The target is a cupin from Actinomycetota, possibly a single domain of the full protein: MTAPDNPEIGPIGDRVLYEDEHVRIWEMILEPGQRSPLHHHENDYVVVVVEGDHVTVEPDEASEERSGDGYGSVVVEPGQSVFLHKGATEVAINSGVRRYRDIQVELLG

The starting binder is an antibody Fv: VH: EVQLLESGGGLVQPGGSLRLSCAASGLTFSNSFMTWVRQAPGKGLEWVSGINSGGDATYYADSVKGRFTISRDNSKNTLYLQMNSLRAEDTAVYYCAKLNISLEYLDYWGQGTLVTVSS VL: DIQMTQSPSSLSASVGDRVTITCRSSQGIGNFLAWYQQKPEKAPQSLIYAASNLLSGVPSRFSGSGSGTDFTLTISNLQPEDFATYYCQQSNLIELTFGGGTKVEIK

Binder residues carry H: or L: for the heavy or light chain, and target residues have no prefix. Numbering runs sequentially along each chain rather than following an antibody scheme.

The site combines strands and loops. CDR-H2 lies against T56, E58, S73 and S95, while CDR-H1 reaches E58, P59, S63 and R66. CDR-H3 meets P7, R35, L38 and V91, and H:K98 forms a salt bridge with E61. CDR-L3 contacts G33, R35 and I93. All structures and outcomes here are predictions, and none has been checked by experiment. Each variant is built on and compared with the working design, the best one so far, which is initially the starting Fv.

H:N52->Y sends computed binding sharply down. The asparagine, in CDR-H2, rests against T56 and E58 and hydrogen bonds to E58 and S73. The tyrosine variant cannot be placed reliably on the target, perhaps because the ring is too large for this spot.

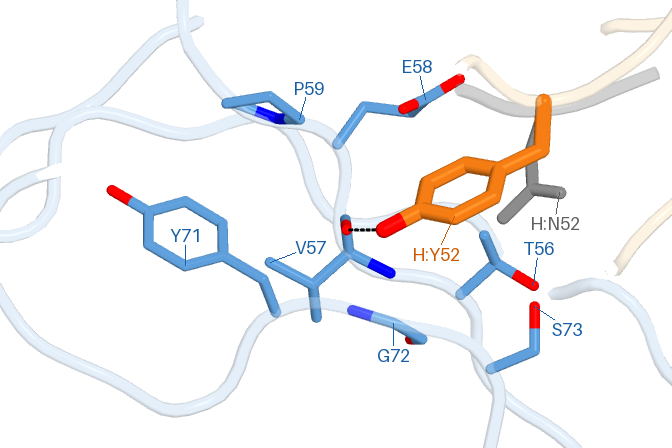
H:N52->Y near T56, E58 and S73, with the old side chain gray, the new one orange and target residues blue. Dashes in these pictures mark polar contacts in a single prediction; the discussion ignores those that don't recur across predictions.

With H:N52->I, computed binding also falls steeply, and no dependable complex emerges. Isoleucine is close to asparagine in size but branched and nonpolar, so shape or polarity probably matters alongside bulk.

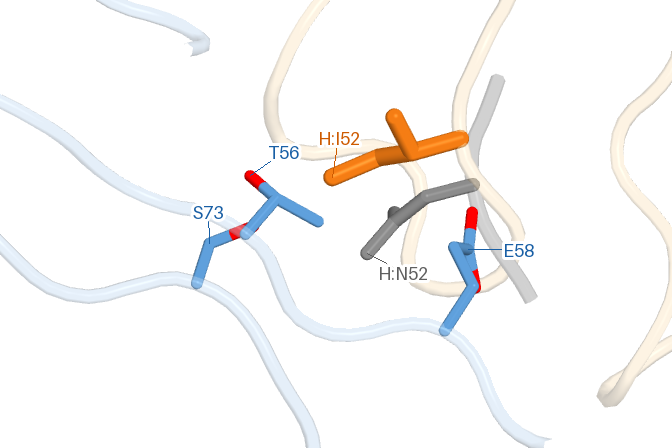
H:N52->I beside T56, E58 and S73.

H:L103->A leaves computed binding about level. The CDR-H3 leucine leans on P7, which alanine only grazes. Hydrogen bonds to R66 disappear, as does the one from H:N52 to S73, while CDR-L3 gains contact with G33 and Q34. The leucine's full bulk seems dispensable, but the working design keeps it.

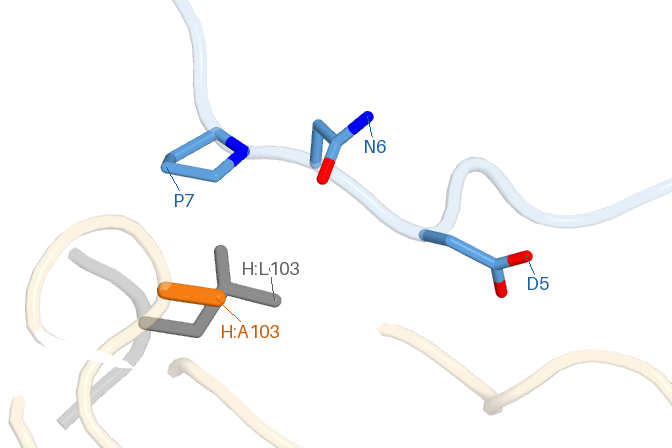
H:L103->A beside D5, N6 and P7.

For H:S53->D + L:L93->Y, computed binding drops heavily and the binding mode becomes uncertain. H:S53 hydrogen bonds to E58 through both backbone and side chain, and L:L93 lies against G33. An aspartate would plausibly repel E58, although the tyrosine may share the blame.

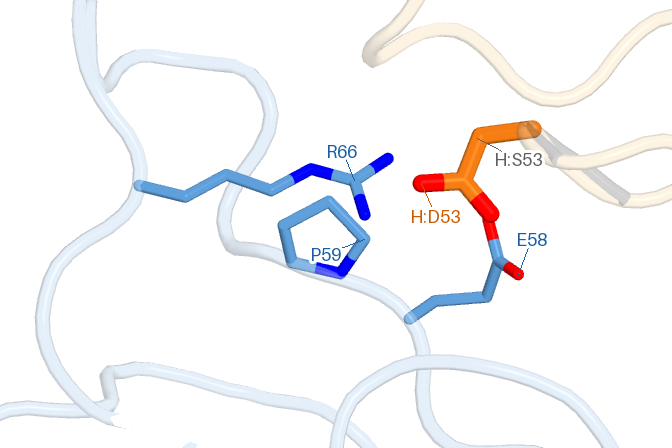
H:S53->D near E58, P59 and R66, overlaid on the earlier design's pose.

L:N53->Y makes little difference to computed binding. This CDR-L2 asparagine has no consistent partner, whereas tyrosine reaches A3 and P4, and nearby L:Y49 and L:L54 also engage A3. The added contact with the target's N-terminus may be offset by the loss of the H:S30 bond to R66 and the H:N52 bond to S73. The swap is not kept.

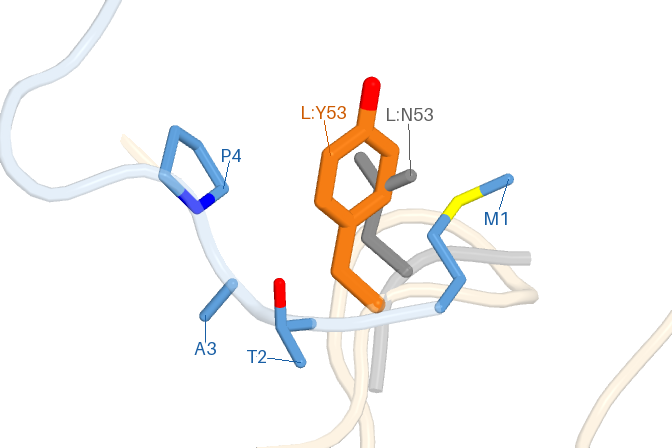
L:N53->Y beside target residues M1 to P4.

H:N52->K + H:D107->R brings computed binding far down, leaving no trustworthy placement. Arginine should relieve the repulsion between H:D107 and E61, but the variant also replaces the compact amide next to T56 and E58. Earlier results make H:N52->K the likelier cause, without isolating it.

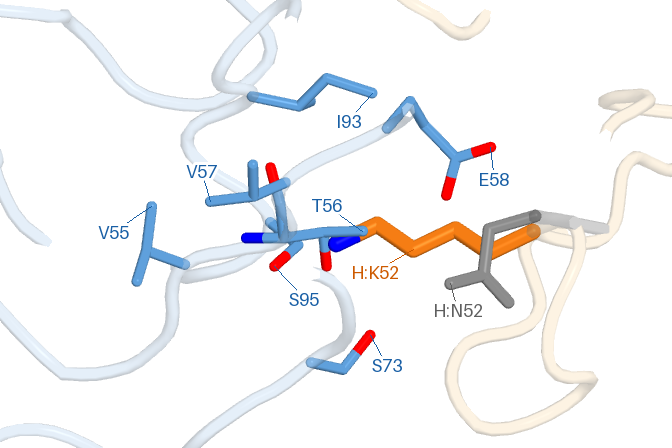
H:N52->K near T56, E58 and S73, overlaid on the earlier design's pose.

Computed binding goes down sharply with H:S102->Y + H:L103->G, and the complex is poorly defined. Both original residues touch P7, and the serine also touches L38. A rigid ring could crowd that space, or glycine could loosen CDR-H3; the two effects cannot be separated.

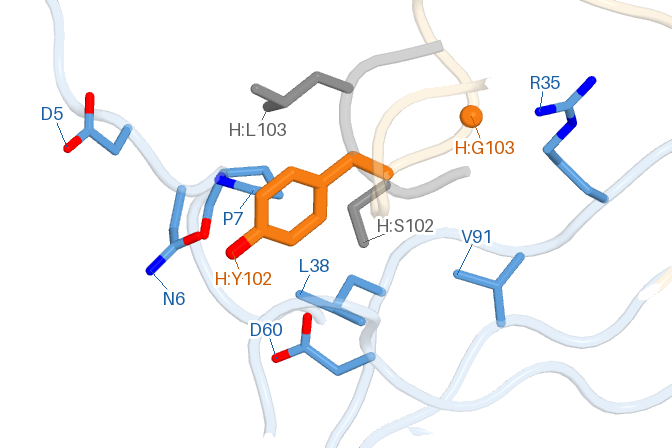
H:S102->Y + H:L103->G near P7, R35 and L38, overlaid on the earlier design's pose.

H:D56->Y + H:D107->E produces a large fall in computed binding, again without a reliable pose. H:D56 hydrogen bonds to both the backbone and the side chain of S73, a grip that tyrosine is unlikely to reproduce. The glutamate preserves the negative charge near E61, and its own effect is unknown.

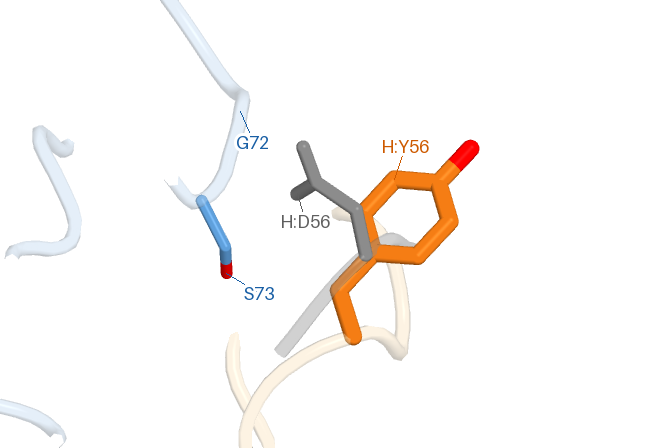
H:D56->Y beside G72 and S73.

After H:S102->K, computed binding holds roughly steady. Lysine touches P7 and L38 just as serine does, so a long, flexible side chain evidently fits. H:E104 gains a salt bridge with R35 and H:N31 replaces H:N100 in lying against E61, while H:N52 loses its bond to S73. The serine stays.

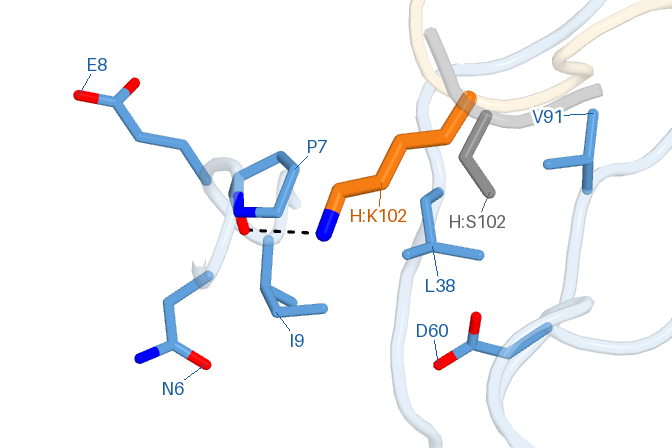
H:S102->K near P7, L38 and V91.

H:D56->L on its own drives computed binding steeply down, and the Fv finds no convincing position. Leucine is similar in shape to aspartate but has no side-chain oxygens to offer S73. This suggests that the polar grip matters, and that its loss could also account for the H:D56->Y result.

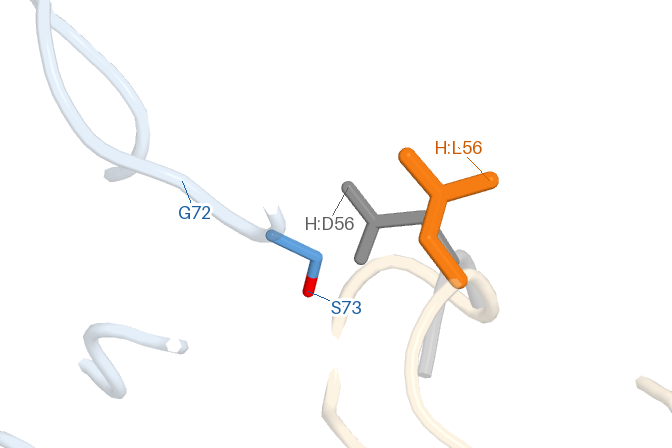
H:D56->L beside G72 and S73.

L:S91->N leaves computed binding essentially unchanged. The backbone of this CDR-L3 serine hydrogen bonds to R35, whereas the asparagine makes only faint contact. A new H:E104 salt bridge to R35 and contact between H:I101 and E58 may compensate for this and for lost bonds to R66 and S73. The starting Fv remains the working design.

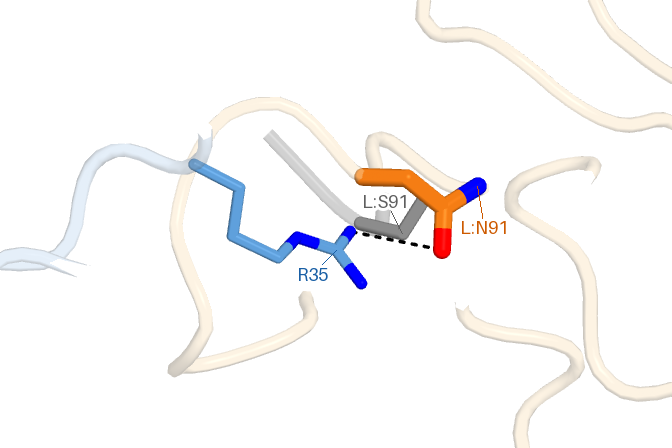
L:S91->N beside R35.

With H:S53->D + H:Y59->Q, computed binding declines severely and the pose is unresolved. The variant removes the ring that lies against S95 and again sets a carboxylate beside E58. The same result for both H:S53->D variants fits charge repulsion, but neither tests that swap alone.

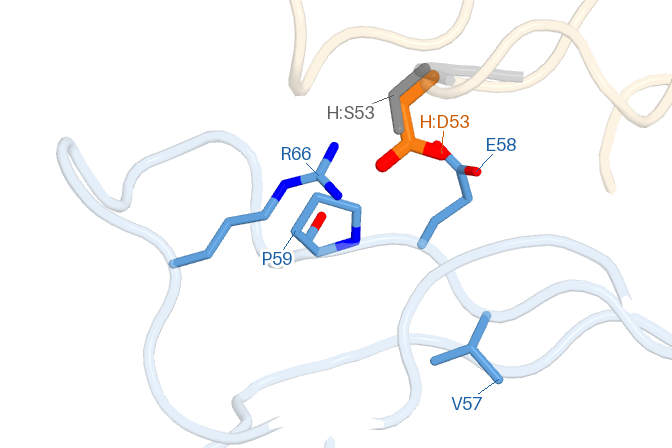
H:S53->D near E58, P59 and R66, overlaid on the earlier design's pose.

H:G54->K raises computed binding. Glycine makes no lasting contact from this CDR-H2 position, while lysine reaches G72. H:D56 adds a backbone hydrogen bond to S73, and H:I101 touches E58 and bonds to E61 through its backbone. These gains apparently outweigh the lost links from H:S30 to R66, H:N31 to P59 and H:N52 to E58, and a positive charge may also suit this acidic region. The variant becomes the working design.

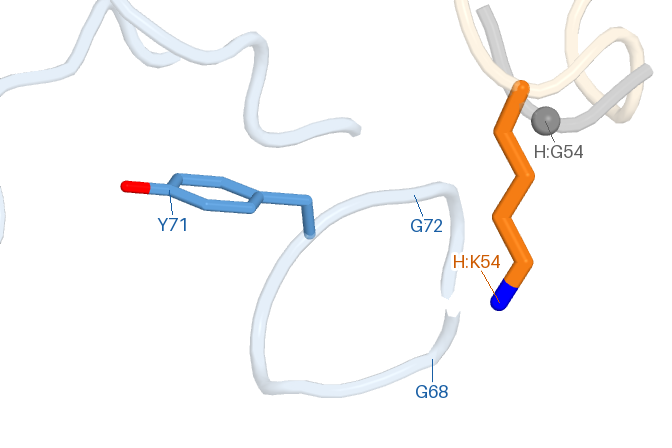
H:G54->K near G68, Y71 and G72.

Computed binding goes down with H:N52->F. In the working design the asparagine touches just T56, and phenylalanine extends this to E58, I93 and S95. However, H:D56 loses its backbone bond to S73, H:A57 leaves T56 and H:I101 leaves E58. The ring seems to win its contacts by displacing its neighbors, consistent with a position best suited to a compact polar residue.

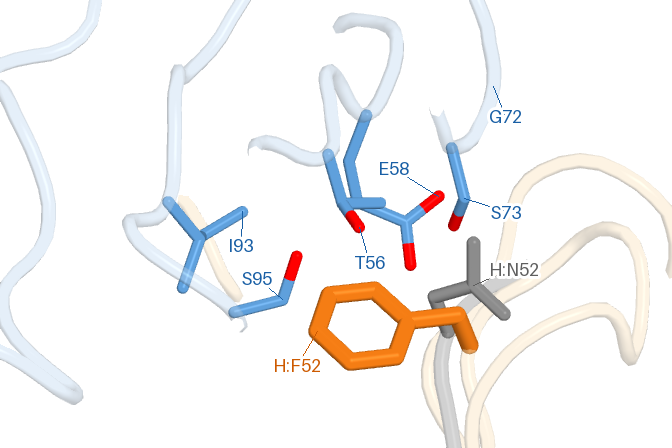
H:N52->F among T56, E58, S73, I93 and S95.

H:Y59->R takes computed binding far lower, with no credible complex. The tyrosine lies against S95 at the end of CDR-H2. A flexible, charged arginine may be a poor substitute for that flat ring, which suggests H:Y59->Q could also have contributed to the earlier drop.

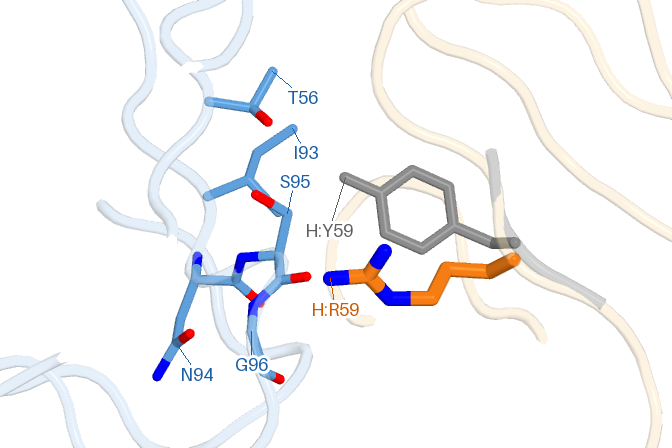
H:Y59->R near T56, I93 and S95, overlaid on the earlier design's pose.

For H:E104->Y + L:E95->Q, computed binding goes up. The tyrosine keeps the glutamate's contact with R35 and adds a hydrogen bond to the S36 backbone. The glutamine brushes G33, where its predecessor had no stable contact, and H:N31 returns to P59. Each swap also removes a negative charge facing an acidic target, so either could be responsible. Both enter the working design.

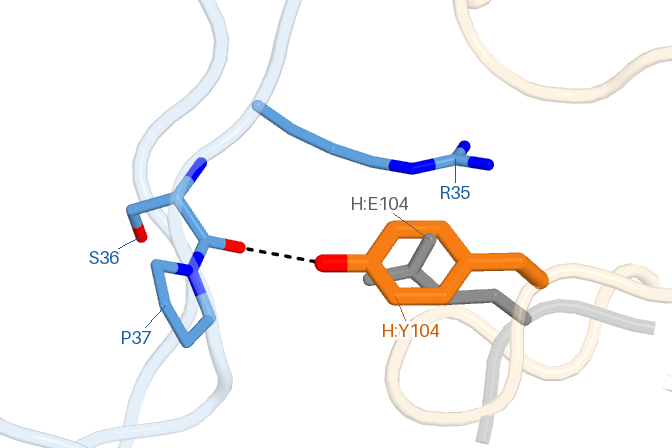
H:E104->Y beside R35, S36 and P37.

L:I94->V moves computed binding up. Valine, shorter by a carbon, preserves the backbone hydrogen bond to G33 and the contacts with G33 and I93, but no longer reaches R35. The contacts alone do not explain the gain, although a smaller side chain may seat CDR-L3 more comfortably. The swap is kept.

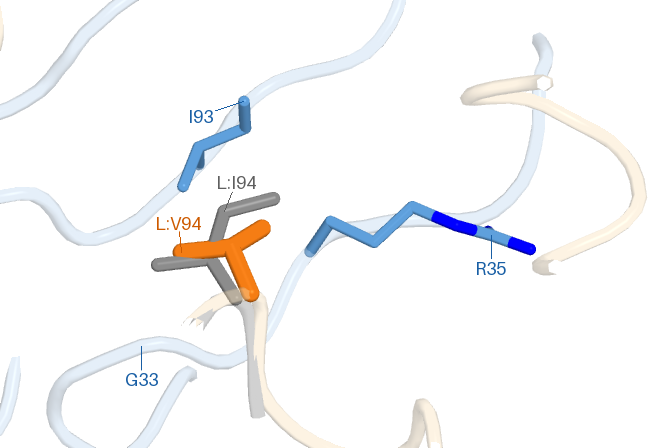
L:I94->V among G33, R35 and I93.

The best design overall carries H:G54->K + H:E104->Y + L:I94->V + L:E95->Q: VH: EVQLLESGGGLVQPGGSLRLSCAASGLTFSNSFMTWVRQAPGKGLEWVSGINSKGDATYYADSVKGRFTISRDNSKNTLYLQMNSLRAEDTAVYYCAKLNISLYYLDYWGQGTLVTVSS VL: DIQMTQSPSSLSASVGDRVTITCRSSQGIGNFLAWYQQKPEKAPQSLIYAASNLLSGVPSRFSGSGSGTDFTLTISNLQPEDFATYYCQQSNLVQLTFGGGTKVEIK

Its computed binding is far above that of the starting Fv, and its interface is predicted with confidence. In this model H:K54 bonds to the Y71 backbone, H:N52 again bonds to E58, and the light chain reaches M1, T2 and P4. H:Y104 still lies against R35, though without the S36 bond.

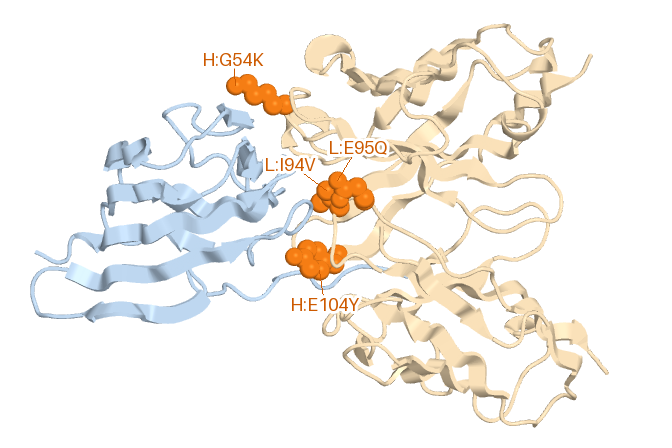
The final complex, with the target pale blue, the binder pale orange and the side chains that differ from the start as orange spheres.

The predictions favor a binder anchored by CDR-H2: compact, polar H:N52 and H:S53 at T56 and E58, the H:D56 carboxylate on S73, lysine at H:54 reaching Y71 and G72, and the H:Y59 ring against S95. They also favor valine at L:94 beside G33 and I93, and the uncharged pair of H:Y104 at R35 and L:Q95, tested only together. The H:K98 salt bridge to E61 and the nonpolar contact of H:I101 with V91 persist but are never varied. H:102, H:103, L:53 and L:91 each accept a substitution without predicted benefit. The changes to avoid are bulky or nonpolar residues at H:52 and H:56, arginine at H:59 and, less certainly, an acidic residue at H:53 facing E58.